# Designing a nanobody against a nucleotidyltransferase domain

The target is a polymerase beta nucleotidyltransferase domain-containing protein from the Bacteroidota/Chlorobiota group. The site runs along a helix with exposed hydrophobic side chains and extends onto a neighboring strand and loops. The binder is a nanobody, whose three variable loops are called CDR1, CDR2 and CDR3.

Target sequence: MDKIINIAINQYISLIKHSHKGIEKVILFGSYAKNNERQDSDIDIALIFDKLNENDKFDMQVQLMMLASKVDTRIEPHPFSKADYNSNTPFINEIKKTGIEIIA

Starting nanobody: QWQLVESGGGLVQAGGSLRLSCTASGFTSNFNGMGWYRQTAGNEREWVAFIPRSGFTRYADSVEGRFTISRDNAKNTVYLQMNSLKPEDTAVYYCAAVRISSGDDLAYYYWGQGTPVTVSS

Predicted starting complex, target first:
Amino acid sequence: MDKIINIAINQYISLIKHSHKGIEKVILFGSYAKNNERQDSDIDIALIFDKLNENDKFDMQVQLMMLASKVDTRIEPHPFSKADYNSNTPFINEIKKTGIEIIA
Amino acid sequence: QWQLVESGGGLVQAGGSLRLSCTASGFTSNFNGMGWYRQTAGNEREWVAFIPRSGFTRYADSVEGRFTISRDNAKNTVYLQMNSLKPEDTAVYYCAAVRISSGDDLAYYYWGQGTPVTVSS
């Protein structure tokens, strides 16, 4: 994995953990997790919250994107509740199958 | 100036389908994402679906598996395909868009005027 990308990801994780509580897992997925990224590819990061209400998901998405803009505009956050992450939707199954959990 | 214009709403029988469209015009920048909300009388707006620039779509639990959001970036248009409609899907549907200004703490939210959907039993 590119050293510059790793620095950006670690800076972002530090920032979101200071701004938000209850993040249980952070998972890199998408093109960067599959090693098929292009120069302008998004850095897709799943964030699993212990609690996240349905009506709060869009506002959480936006708050996380605002924090991403301070670090690297390629970062695209994807908030999920623990219940979402325990589901069998195709999207969640793809994240579980191809994602790389980031321990920070 | 700028507009988000919804279309495709109407009256439909339970079990039927509708396709909503939302076209953005007069904007000088790309959006970070677009989505749909809905509102019934006397209630707060409820999030329905979101498509970020990456294309990884997201749905409220109540519509997952029945609704599909998609977009045409060339036309600045987002679509909501609504299948297996239920009377509880009756609402005014609003298109929403968000733009994040790089390097500051500002998110700009844009809303359409809404398109009514009625699902009869």

Every structure and binding outcome here is computed, and none is measured. Numbering is sequential along each chain, not by an antibody scheme. Each mutant is made from, and compared with, the best design so far.

Mutant 1. I100M and Y109R change CDR3, where Ile100 rests against the target's Met65 and Met66, and Tyr109 against its Phe58 and Val62. With these mutations, the nanobody is predicted to bind less strongly. No reliable pose emerges, so neither can be singled out as the cause.

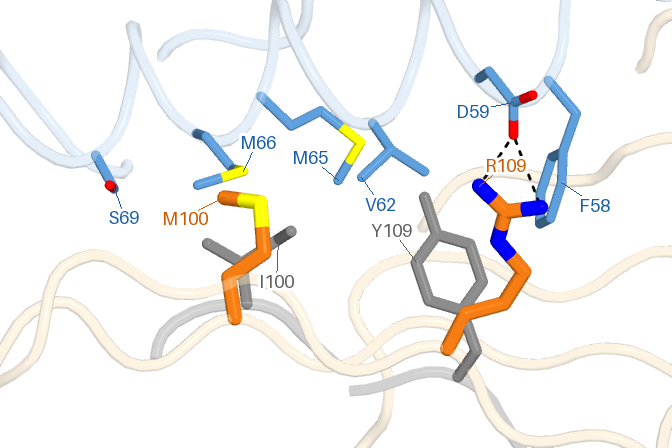
I100M and Y109R near target Phe58, Val62, Met65 and Met66, with old side chains gray, new ones orange and target residues blue. These views use one predicted model apiece and draw its polar contacts as dashes; the description keeps to bonds found in a majority of the models.

Mutant 2. S54N and F56L alter CDR2. Ser54 hydrogen-bonds to target Glu76, while Phe56 nestles among target Phe29, Asp44, His78 and Phe91. The mutant behaves as a weaker binder in the prediction. Its placement is uncertain, but leucine may fill that space less well than a flat ring.

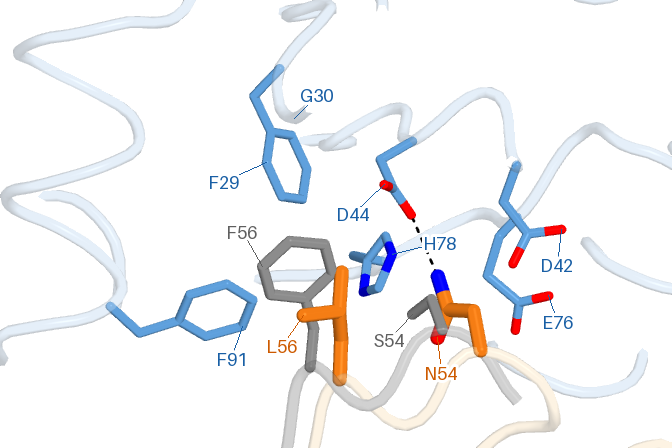
S54N and F56L beside target Phe29, Glu76, His78 and Phe91.

Mutant 3. R53Q replaces a CDR2 arginine that forms a salt bridge with target Asp42 and a hydrogen bond to target Thr73's backbone. Y59N replaces a tyrosine grazing target Glu54. The model suggests that affinity stays about where it was, and the pair is not kept. Gln53 only brushes target Asp42 and Glu76, Asn59 makes no lasting contact, and binder Ser54 touches Glu76 without hydrogen-bonding. Those polar bonds appear dispensable here.

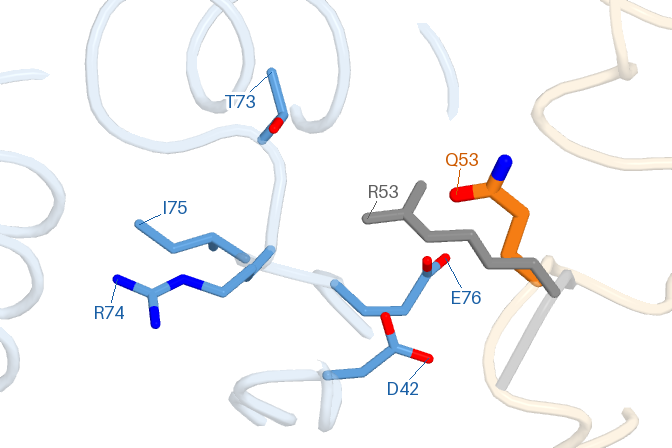
R53Q beside target Asp42, Thr73 and Glu76.

Mutant 4. F56M changes the CDR2 ring beside target His78 and Phe91, while R58V changes an arginine that hydrogen-bonds to target Gln61 and the backbone of Pro79. The prediction places this mutant below the best design so far. Its contacts are unresolved, though valine's inability to make those side-chain bonds may contribute.

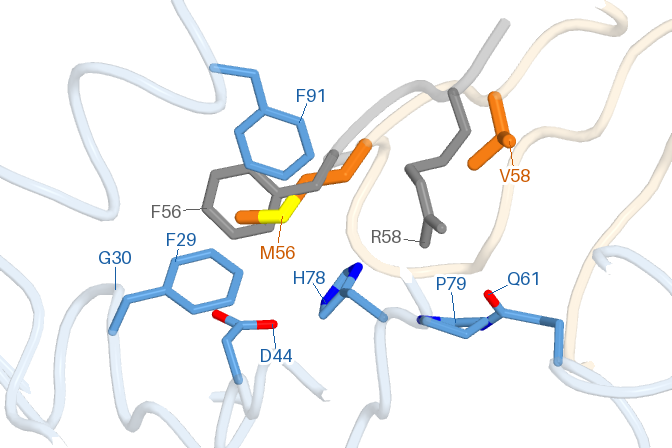
F56M and R58V beside target Gln61, His78, Pro79 and Phe91.

Mutant 5. N32I, F50V and V98L span all three loops. Along the target helix, the binder's Asn32 meets Met65, its Phe50 meets Phe58 and Gln61, and its Val98 meets Phe58 and Val62. On evaluation, predicted binding is weaker. There is no convincing pose, perhaps because reshaping three side chains spoils the fit.

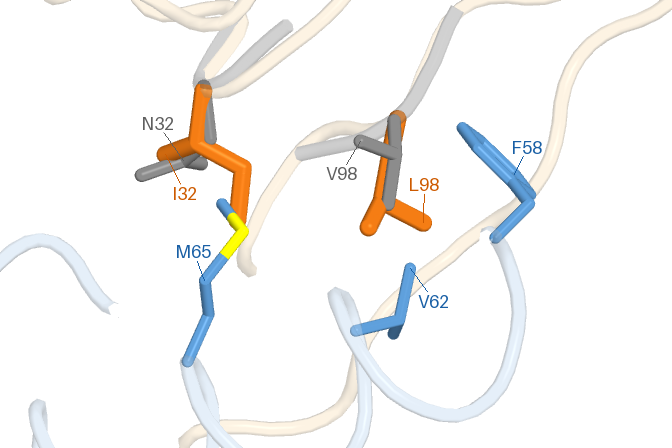
V98L and N32I beside target Phe58, Val62 and Met65.

Mutant 6. R53I and S54T replace the CDR2 pair contacting target Asp42, Thr73 and Glu76. Mutated this way, the nanobody is expected to bind less strongly. It cannot be placed reliably; two side chains that branch near the backbone may crowd this polar corner.

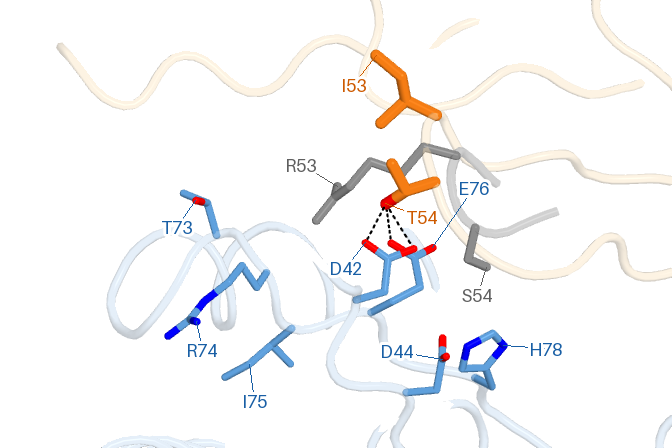
S54T and R53I beside target Asp42, Thr73 and Glu76.

Mutant 7. I100V trims the CDR3 residue on target Met65 and Met66, and D105F replaces an aspartate salt-bridged to target Lys70. In the model, this mutant behaves as a greatly improved binder, and both mutations carry forward. Val100 keeps both methionine contacts, Phe105 lies against target Ser69 and Lys70, and binder Ser54 gains a backbone hydrogen bond to target Asp42. Covering lysine's hydrocarbon stem may be worth more than an exposed salt bridge, though valine could also contribute.

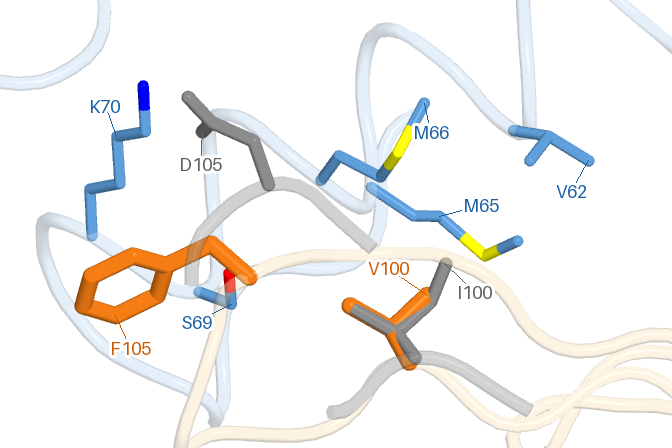
I100V and D105F beside target Met65, Met66, Ser69 and Lys70.

Mutant 8. F105N replaces that new ring on target Ser69 and Lys70, while A107F enlarges a CDR3 alanine touching target Met66. The model suggests that affinity ends up far lower. No dependable pose is found. Lost packing at 105 and crowding at 107 are both plausible.

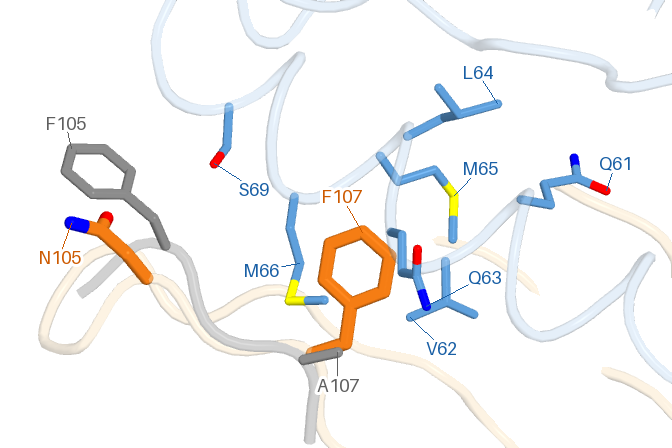
F105N and A107F beside target Val62, Met66 and Ser69.

Mutant 9. N32I changes the CDR1 contact with target Met65, and R53Y replaces the arginine reaching target Asp42 and Thr73. The computed result falls far below the best design so far, with no clear pose. Both mutants containing N32I have now lost ground, but neither tests it alone.

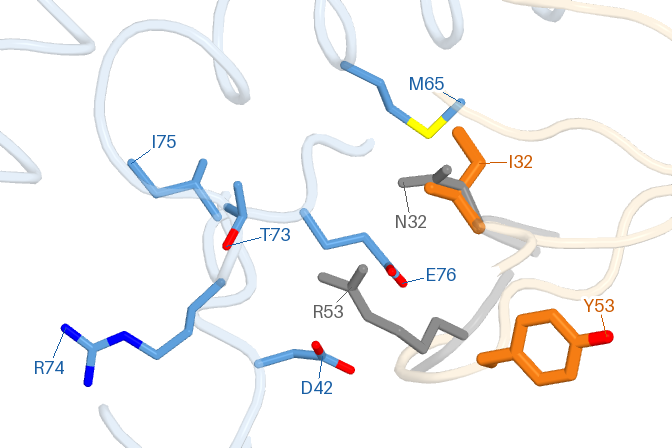
R53Y and N32I beside target Asp42, Met65 and Thr73.

Mutant 10. F56L and Y109H exchange two binder aromatics, one beside target His78 and Phe91, the other on target Phe58 and Val62. Once evaluated, the mutant is predicted to bind far more weakly. Its geometry is uncertain, but a second loss involving F56L fits a preference for phenylalanine there.

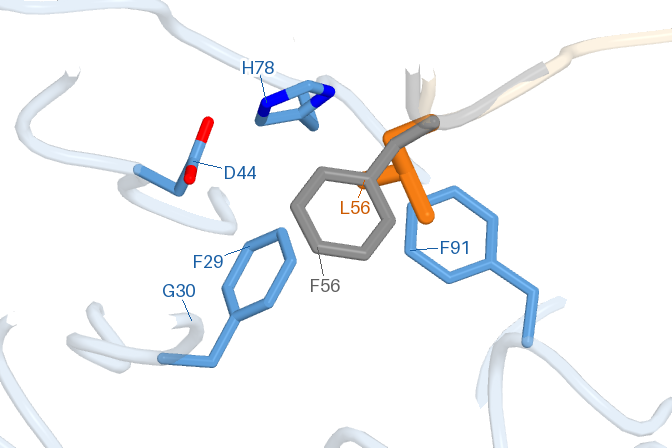
F56L beside target Phe29, Asp44, His78 and Phe91.

Mutant 11. S102A and L106T alter CDR3, where Ser102 has no stable contact and Leu106 only skims target Met66. With these mutations, the nanobody is predicted to bind more strongly, and both are kept. Ala102 brushes target Ser69 and Thr73, while Thr106 still skims Met66. Such light contacts do not explain the gain.

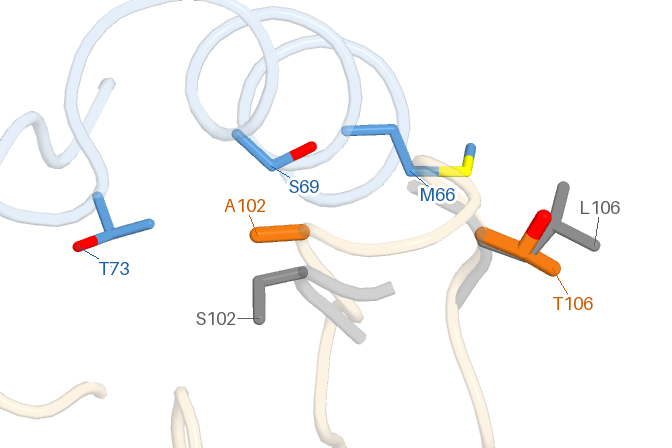
S102A and L106T beside target Met66, Ser69 and Thr73.

Mutant 12. R53A removes an arginine now salt-bridged to target Asp42 and Glu76, and A102S restores the serine near target Ser69 and Thr73. The modelled mutant behaves as a badly compromised binder, without a settled pose. Losing a long polar side chain may hurt, as may undoing part of the previous step.

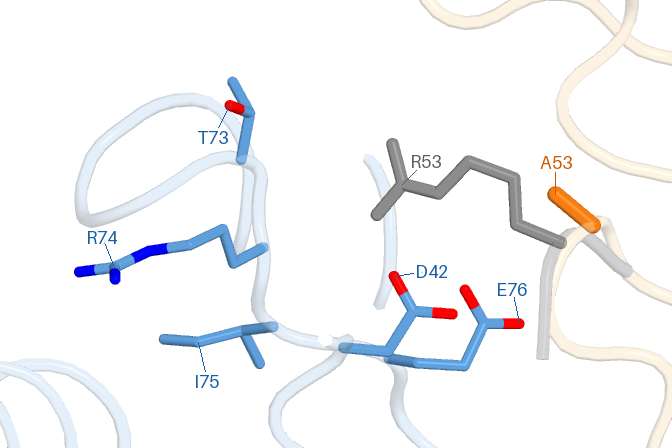
R53A beside target Asp42, Thr73 and Glu76.

Mutant 13. S54V removes the CDR2 hydroxyl bonded to target Glu76, and S101E changes a CDR3 serine grazing target Ser69. The model suggests that affinity is much lower than before. The new contacts are unknown, but valine probably suits the acidic surroundings less well than serine.

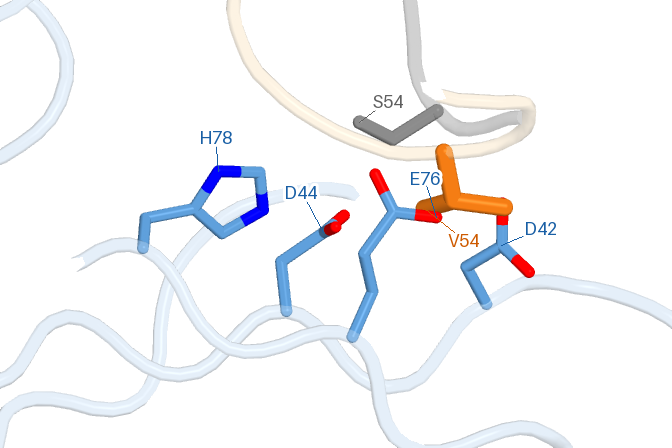
S54V beside target Asp42, Asp44 and Glu76.

Mutant 14. R53S shortens the arginine paired with target Asp42 and Glu76, while A107P and Y109R change CDR3 residues on target Met66 and Phe58, respectively. The prediction puts the trio far below the best design so far. No trustworthy pose shows why, though proline could distort CDR3 and serine lacks arginine's reach.

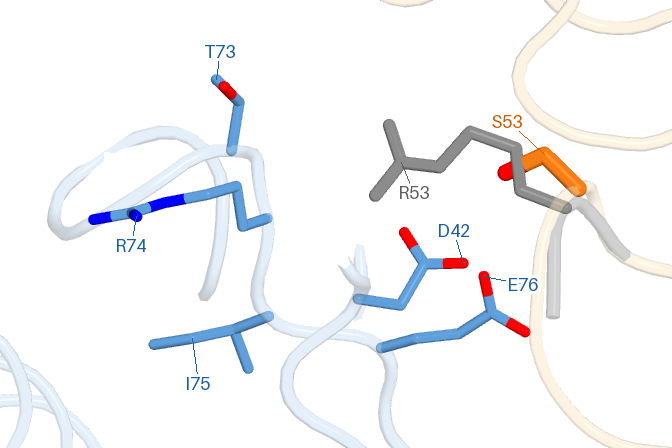
R53S beside target Asp42, Thr73 and Glu76.

Mutant 15. S29F changes a CDR1 serine with no regular target contact, and P52L a CDR2 proline resting on target Glu76. Evaluation predicts stronger binding, so both carry forward. Binder Phe29 still has no steady partner, but Leu52 reaches target Gln61 and Met65 as well as Glu76, perhaps filling a gap. Among other shifts, binder Arg58 gains a salt bridge to target Asp84, while Arg53 loses its bridge to target Asp42.

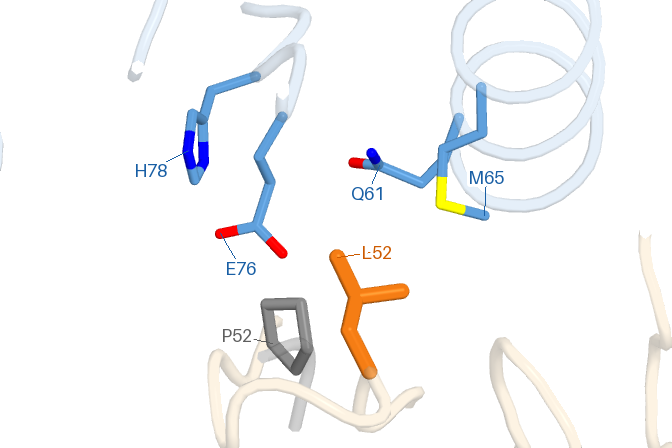
P52L beside target Gln61, Met65 and Glu76.

Mutant 16. G33A changes a CDR1 glycine just reaching target Phe58. In CDR3, G103D changes a glycine with no steady contact, and Y109R a tyrosine that now hydrogen-bonds to target Asp59 and touches Val62. So mutated, the nanobody is expected to bind more strongly, and all three stay. Ala33 and framework Trp47 press against target Phe58, Arg109 forms a salt bridge with target Asp59, and Asp103 remains unengaged. Snugger packing and charge pairing may both help. Y109R also appears in two weaker mutants, so its companions or background probably matter.

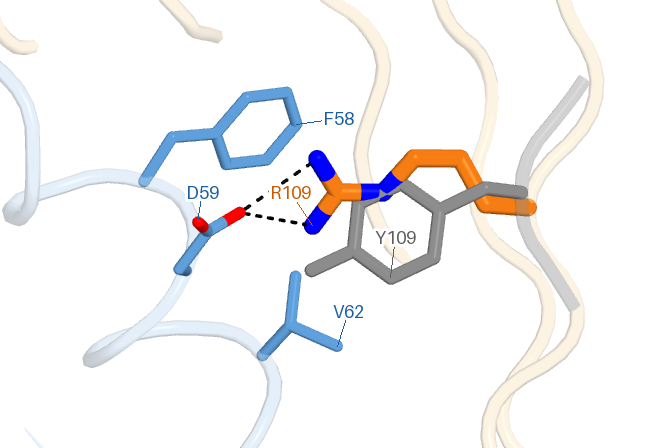
Y109R beside target Phe58, Asp59 and Val62.

Mutant 16 is the best design overall, predicted to be far better than the start, with a confidently modelled interface. It carries S29F, G33A, P52L, I100V, S102A, G103D, D105F, L106T and Y109R.

Final sequence: QWQLVESGGGLVQAGGSLRLSCTASGFTFNFNAMGWYRQTAGNEREWVAFILRSGFTRYADSVEGRFTISRDNAKNTVYLQMNSLKPEDTAVYYCAAVRVSADDFTAYRYWGQGTPVTVSS

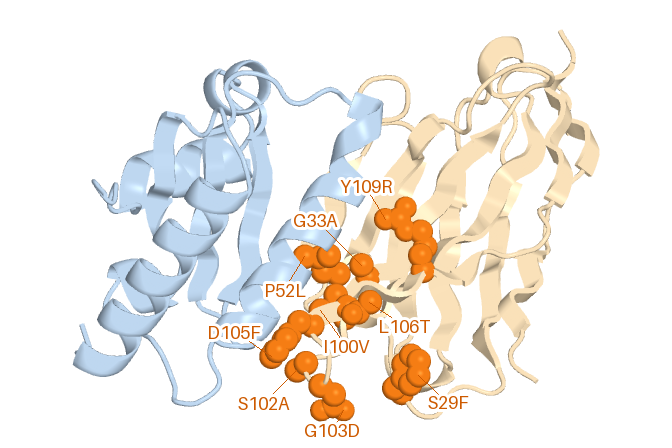
The final complex, with the target pale blue, the binder pale orange and side chains that differ from the start as orange spheres.

For this target, the predictions favor a close hydrophobic cover over the helix. The binder's Ala33, Tyr37, Trp47, Phe50 and Val98 surround target Phe58. Leu52 and compact side chains at 100 and 107 meet the target's methionines, and a ring at 105 covers its Ser69 and Lys70. Around this core, the favored design keeps phenylalanine at 56 against target His78 and Phe91, serine at 54 beside target Glu76, and arginines at 58 and 109 paired with target Asp84 and Asp59.

The predictions disfavor mutants that remove the binder's rings at 50, 56 or 105, enlarge Ser54, or put phenylalanine or proline at 107. At 53, only glutamine replaces arginine without a predicted loss. Because every mutation is tested alongside others, these single-position preferences remain inferences.